# Substitutions in a minibinder against a bacterial YbaK-type protein

Target, a bacterial YbaK/prolyl-tRNA synthetase associated region: MNDIYKILKDLGISFKEYNHPAVFTVEEALLHKGEIDGAKIKNLFLRNKKGDKHFLFITDAFKDIDLKKLSEVTGERKLGFASLERLQKYLKLTPGSVSPLGIINDVSKEVTILLDKELLYNNDKLNFHPNINTSTIQISKDDFYKFLRWAGNEVKEIEI

Starting minibinder, 92 residues: QKKIKVSKKEIKELRKEVKEIVEVYEEMENSEEDNEDLDDKLDKAFEELQKVLKKIRFLMKNVKDPKEFFKLLKNVVVKAYAIAGYVYGFFQ

Predicted structure:
Amino acid sequence: MNDIYKILKDLGISFKEYNHPAVFTVEEALLHKGEIDGAKIKNLFLRNKKGDKHFLFITDAFKDIDLKKLSEVTGERKLGFASLERLQKYLKLTPGSVSPLGIINDVSKEVTILLDKELLYNNDKLNFHPNINTSTIQISKDDFYKFLRWAGNEVKEIEI
Amino acid sequence: QKKIKVSKKEIKELRKEVKEIVEVYEEMENSEEDNEDLDDKLDKAFEELQKVLKKIRFLMKNVKDPKEFFKLLKNVVVKAYAIAGYVYGFFQ
């Protein structure tokens, strides 16, 4: 994984960083402590049934995802989780290091980004772990779009 | 409006559900690519994980003492969220 801080700085993206115990984000979400505003992100690395198309789906961490509906919206017959071997092959990532910034490792731009419209329409700020769960980085949604444009992969904004 | 009290049986069932999900993801970690039987297990484990996380969120909103509930189940809750972030999604 490339250093997220260097990438953000090279792109001129301002960010806030919160250092905390690993359990903090679970407590924040479940006990409504309200210490960090904005959306929290998860990303799912998916493939179609044939296994010749791959997707990185970016959505709200706490949104329940119906893979059948996601398949219908994207026009794919059946989306499923890509294996850890595929994760290494296409994104050069290992378990525990998956993040939206991992898309930079897809130099061939073979992975399509699926971006949940609800995530960005409902939130002006996004929070994610920079490959460790003791830090949370917050950036604006405009800067997140800037990052995605810079990455250069195909982006499909979807409603689900 | 009545607040829910969680029984020891319900806690035991929740722990068992999380353990079964963890076992599927551990199998994935030790497996070769393109294992169709494992793919089906992972799809089911993902659905079960979402049900577990939804149940945890529901209980946190409706139990009499959410902080005591979280304390009681901290390891189970943290493990369930860690699996969601570790293998297929970075929980943030």
């Amino acid at each position: 994984m490339n250093d997220i801080y260097k990438i953000l700085k090279d792109l001129g993206i301002s960010f806030k960083e919160y250092n905390h115990p690993a359990v903090f984000t679970v407590e924040e979400a479940l006990l409504h402590k309200g210490e960090i505003d904005g959306a929290k992100i998860k990303n799912l690395f998916l493939r179609n049934k044939k296994g010749d198309k791959h997707f990185l789906f970016i959505t709200d961490a706490f949104k329940d995802i119906d893979l059948k509906k996601l398949s219908e919206v994207t026009g794919e017959r059946k989306l499923g989780f890509a294996s850890l071997e595929r994760l290494q092959k296409y994104l050069k990532l290992t378990p525990g290091s998956v993040s939206p910034l991992g898309i930079i490792n897809d130099v061939s731009k073979e992975v399509t980004i699926l971006l949940d419209k609800e995530l960005l329409y409902n939130n002006d700020k996004l929070n994610f772990h920079p490959n460790i769960n003791t830090s949370t980085i917050q950036i604006s949604k405009d800067d997140f779009y800037k990052f995605l444009r810079w990455a250069g992969n195909e982006v499909k904004e979807i409603e689900i | 409006q009545k607040k829910i009290k969680v029984s020891k049986k319900e806690i035991k069932e929740l722990r068992k559900e999380v353990k079964e999900i963890v076992e599927v993801y551990e199998e994935m970690e030790n497996s070769e690519e393109d294992n169709e039987d494992l793919d089906d297990k992972l799809d089911k484990a993902f659905e079960e994980l979402q049900k577990v996380l939804k149940k945890i969120r529901f209980l946190m909103k409706n139990v009499k003492d959410p902080k005591e509930f979280f304390k009681l189940l901290k390891n189970v809750v943290v493990k369930a969220y860690a699996i969601a972030g570790y293998v297929y999604g970075f929980f943030q």

The site spans helices, strands and loops of the target. The binder's second helix sets F46 against target L44, I65, L67 and F81, amid salt bridges to target R47, K49, D64 and K78. Its third helix meets target V26, E27, L30, L31 and P95, and its tail reaches target K40, F62 and H129.

All structures and binding changes here are computed predictions, not measurements. Each mutant is compared with its parent, the best design so far, and substitutions are always in the binder.

1. Q92P changes the binder's last residue, a glutamine lying against target K40 and H129. Built from the starting design, this mutant is predicted to be the stronger binder and becomes the parent. The proline rests on target A61, and the backbone of binder Y88 gains a hydrogen bond to target N43. A stiffer tail may help seat the residues just before it.

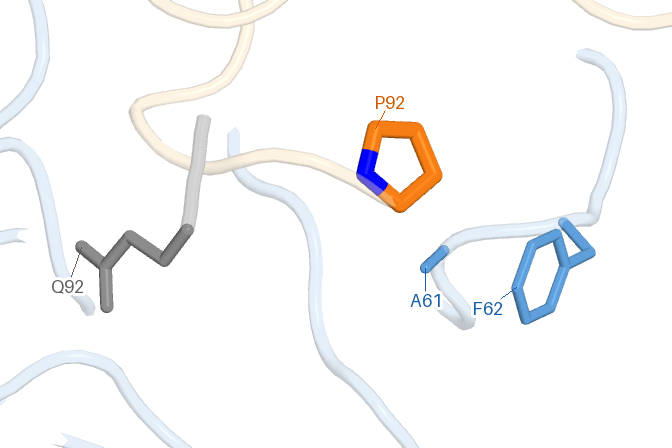
Q92P near target A61 and F62, with the old binder laid onto the new pose, the old side chain gray, the new one orange and target residues blue. These views use one predicted model apiece and draw its polar contacts as dashes; the discussion ignores those that don't recur across predictions.

2. G85A adds a methyl group in the third helix, where glycine grazes target P95 and G96. So edited, the binder is expected to bind about as strongly, and the parent stays. Alanine only brushes target G96, and binder D43 loses its salt bridge to target K78. The methyl seems to find little to grip.

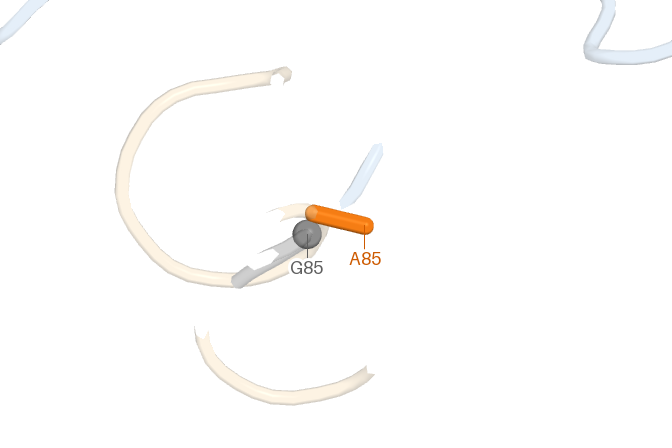
G85A, with no target residue close enough to be drawn.

3. V87R replaces a third-helix valine in faint contact with target N43, L44 and F81. Introduced into the parent, it produces a predicted gain in binding and is carried forward. Arginine hydrogen-bonds to the backbone of target A82 and lies along L84, while binder Y86 and Y88 gain contact with target G96 and F81, respectively. Its longer reach probably outweighs losses elsewhere, including the contact of binder F46 with target L67.

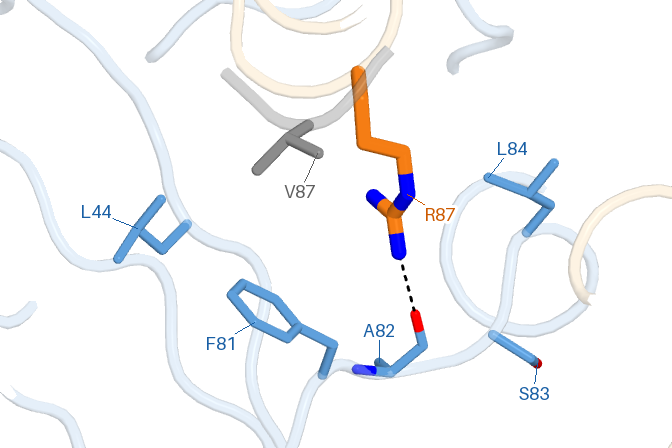
V87R with target L44, F81, A82, S83 and L84.

4. G89K puts a long, positive side chain in the tail, where glycine skims target I41, N43, V98 and H129. The mutant should, by prediction, bind far less tightly than the parent, and it is dropped. Lysine contacts target V98 and forms a backbone hydrogen bond with N43, but the binder shifts, and its M28 and E29 leave target L84. There may be too little room for lysine in the original pose.

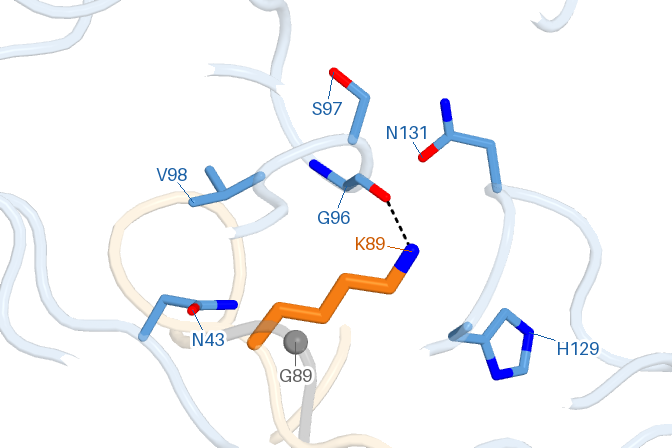
G89K with target N43, G96, S97, V98, H129 and N131.

5. G89E gives the same lightly touching glycine a negative side chain. With this substitution, predicted affinity decreases sharply, so the parent stands. Glutamate contacts target I41, S99, F128 and H129 and makes new hydrogen bonds, yet the pose shifts again, costing contacts with target L84 and L30. Since opposite charges fare alike, glycine's small size or backbone freedom is probably what matters.

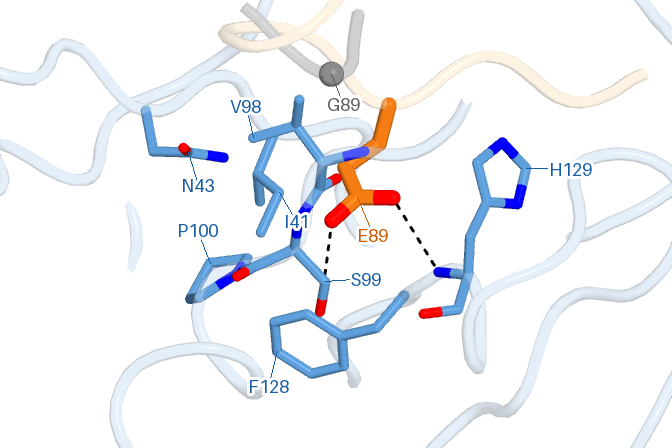
G89E with target I41, N43, V98, S99, F128 and H129.

6. I56V shortens a second-helix isoleucine that just reaches target L30. According to the prediction, it makes the binder no better or worse at holding the target, and it is not kept. Valine meets the same leucine just as lightly, suggesting that neither side chain contributes much.

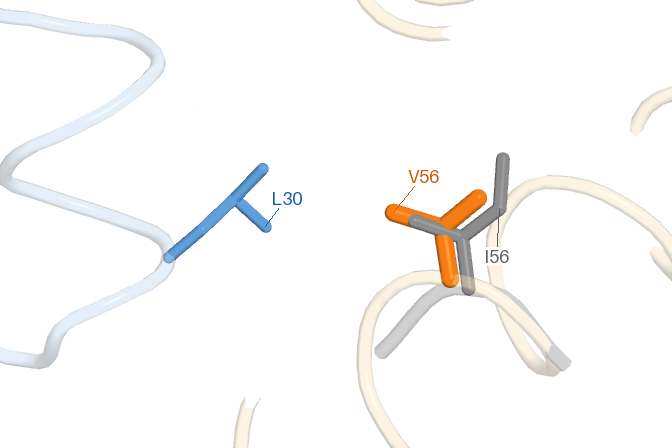
I56V beside target L30.

7. E36D shortens a second-helix glutamate in marginal contact with target K49. The resulting mutant is modelled as neither stronger nor weaker, leaving the parent in place. Aspartate forms a salt bridge with that lysine, and binder F91 gains contact with target I132. The charge pair may repay little more than the cost of displacing water.

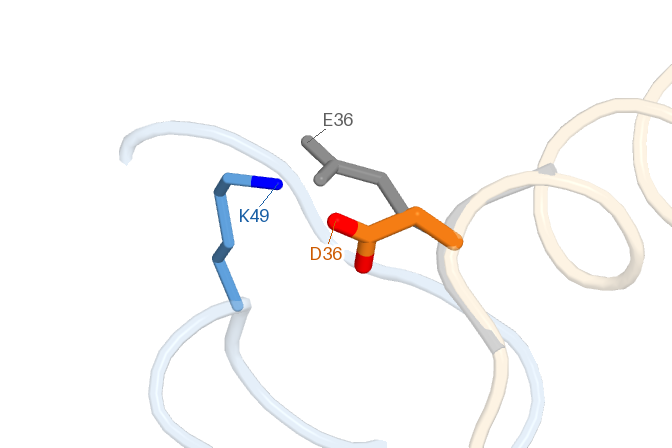
E36D beside target K49.

8. Q50S trims a second-helix glutamine that rests on target D64 and hydrogen-bonds to the backbone of I65. If edited this way, the binder is predicted to bind much less strongly, so glutamine stays. Serine makes no lasting target contact, and nearby binder F46 loses touch with target I65. Although polar, serine is probably too short to span the gap.

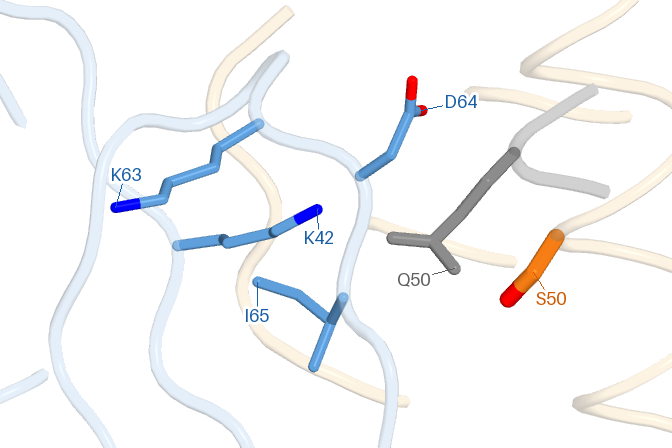
Q50S with target K42, K63, D64 and I65.

9. E32P alters the loop between the first two helices, where glutamate brushes target E85. In the parent, it produces a computed gain in binding and is adopted. The backbone at the proline hydrogen-bonds to the backbones of target L84 and E85, although binder R87 loses its bond to target A82. Proline may hold its carbonyl ready to accept these bonds, and removing a negative charge near the target glutamate may also help.

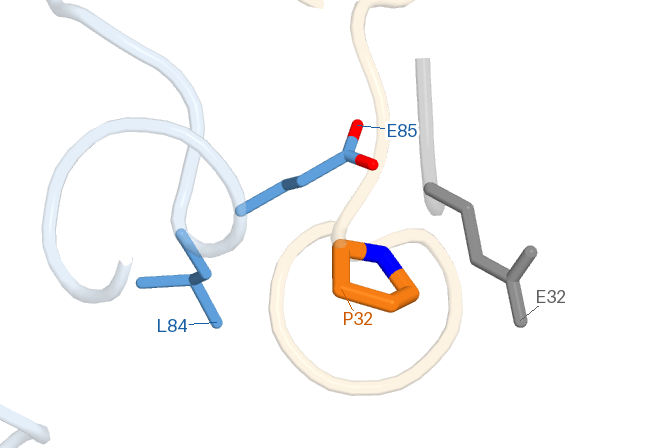
E32P with target L84 and E85.

10. Y86S removes a third-helix aromatic ring. The tyrosine lies against target P95 and G96 and shares a backbone hydrogen bond with the latter. This mutant is expected to bind far less tightly than the parent and is set aside. Serine only grazes target L84 and P95, the pose shifts, and binder P32 loses its backbone bonds. In this parent, the ring appears to steady the pose, and new salt bridges elsewhere do not make up for it.

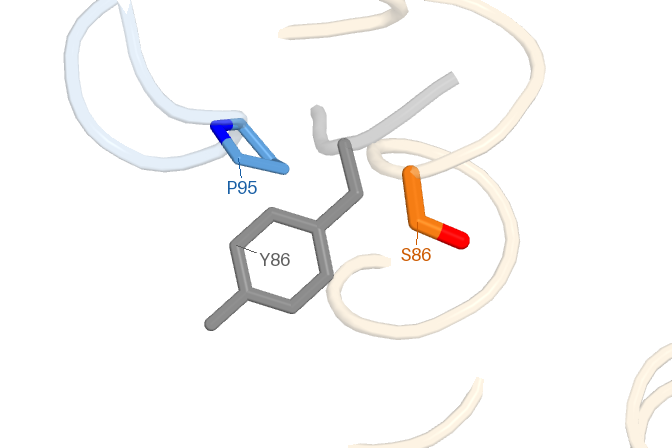
Y86S near target P95, with the old binder laid onto the new pose.

11. M28E, S31N, Y86S and F90M come together. In the parent, first-helix M28 touches target L84, loop residue S31 has no stable partner, Y86 covers target P95 and G96, and tail residue F90 meets target K42, A61 and F62. With these substitutions, predicted affinity increases, and the mutant becomes the parent. Binder E28 and M90 keep their predecessors' partners, and N31 remains free. Binder S86 retains the contact with target P95 and the backbone bond to G96, adding a further hydrogen bond to that glycine, while binder R87 regains target A82. Serine's effect thus seems to depend on its surroundings, though no single substitution can be credited with the gain.

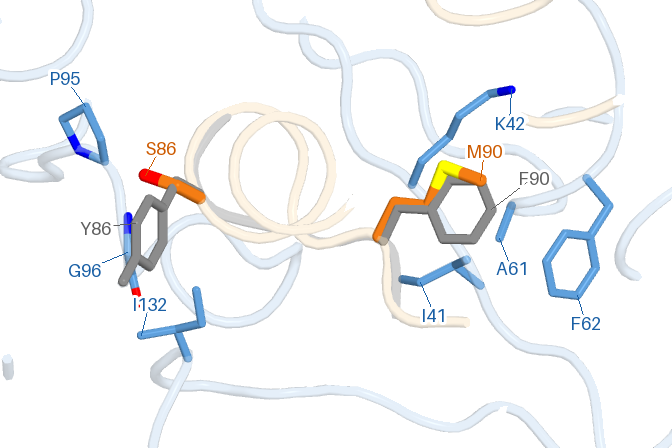
Y86S and F90M with target K42, A61, F62, P95 and G96.

12. F70Y adds a hydroxyl to a third-helix ring that leans on target E27. The prediction leaves the binder no better or worse at holding the target, and the parent is retained. Tyrosine also reaches target L31 and the tail gains contacts, but binder D40 loses its salt bridge to target K78. These changes may roughly cancel.

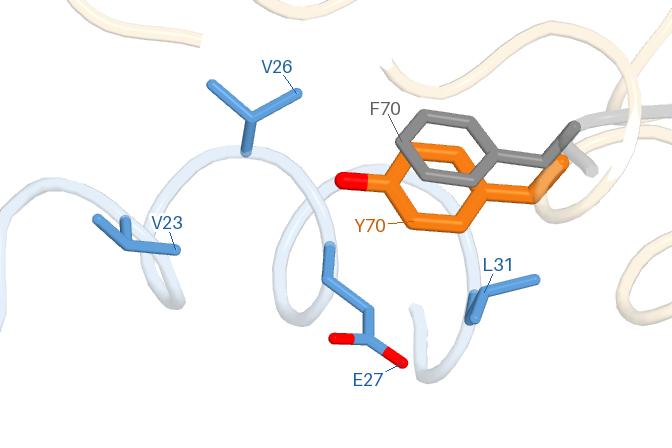
F70Y with target V23, V26, E27 and L31.

13. Q50R replaces the glutamine that sits against target D64 and I65 and bonds to the latter's backbone. Built from the parent, this mutant is predicted to be the weaker binder and is not kept. Arginine forms a salt bridge with target D64 but gives up the backbone bond, and binder F46 again leaves target I65. Serine shares these losses, suggesting that glutamine's fit matters more than charge pairing.

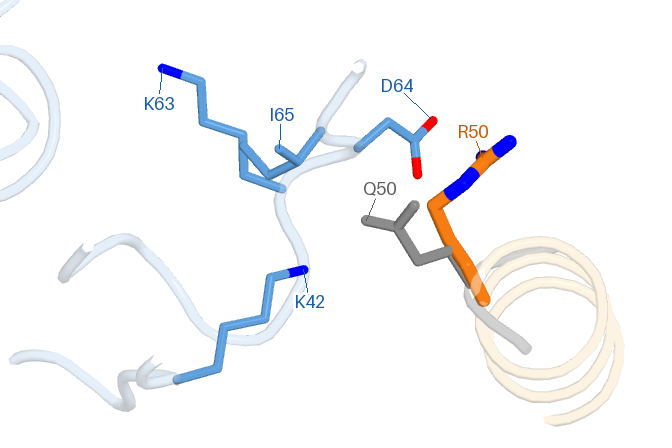
Q50R with target K42, K63, D64 and I65.

14. P32D, Y81F, S86Q and M90P are combined. In the parent, P32 bonds to the backbones of target L84 and E85, third-helix Y81 touches target V26 and L30, S86 engages target P95 and G96, and M90 meets target K42, A61 and F62. So edited, the binder is expected to bind much less strongly, and the set is discarded. Aspartate merely skims target E85, phenylalanine meets V26 and A29, glutamine keeps P95 without bonding to G96, and proline contacts H129 instead. Lost hydrogen bonds to the target backbone are a plausible cause, but the individual effects cannot be separated.

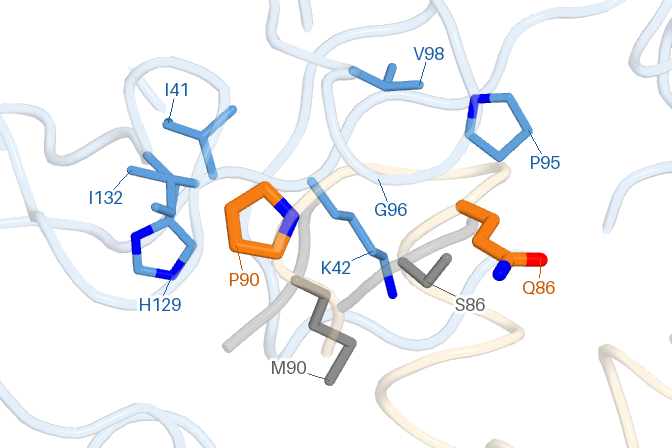
S86Q and M90P with target I41, K42, P95, G96 and H129.

15. Y88I replaces a third-helix tyrosine that rests on target L44 and F81 while its backbone bonds to target N43. Introduced into the parent, it produces a large predicted loss in binding and is rejected. Isoleucine keeps only target F81, the pose shifts, and binder E28 and P32 lose their hold around target L84. A shorter, beta-branched side chain probably cannot fill the ring's place while keeping the backbone aligned.

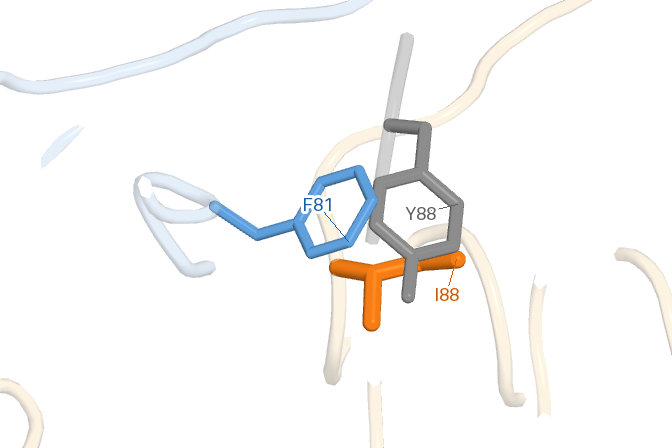
Y88I near target F81, with the old binder laid onto the new pose.

The best design overall is mutant 11, which carries M28E, S31N, E32P, Y86S, V87R, F90M and Q92P. It is predicted to bind far better than the start, with a confidently modelled interface.

Final sequence: QKKIKVSKKEIKELRKEVKEIVEVYEEEENNPEDNEDLDDKLDKAFEELQKVLKKIRFLMKNVKDPKEFFKLLKNVVVKAYAIAGSRYGMFP

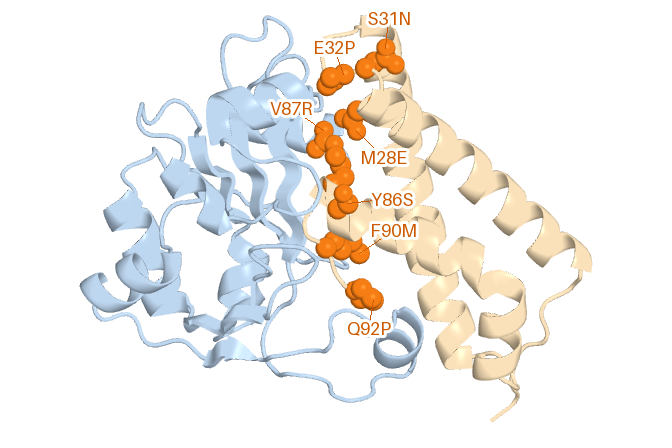
The final complex, with the target pale blue, the binder pale orange and side chains that differ from the start as orange spheres.

Against this target, the predictions favor hydrogen bonds to its backbone, supported by hydrophobic packing. In the binder, that means glutamine at 50 for target I65, proline at 32 for target L84 and E85, and arginine at 87 for target A82 and L84. Aromatic binder residues F46 and Y88 cover target L44 and F81, with the Y88 backbone tied to target N43. Binder M60 and Y81 rest on the target helix around L30, and acidic residues at 34, 39 and 40 pair with target R86, R47 and K78.

In the binder's tail, the predictions favor glycine at 89 and proline at 92. Position 86 can engage target P95 and G96 as tyrosine, or as serine when accompanied by E28, N31 and M90. They disfavor long charged residues at 89, serine or arginine at 50, isoleucine at 88, and Y86S alone. An extra salt bridge or local contact brings no predicted benefit when it displaces the binder from the rest of the site.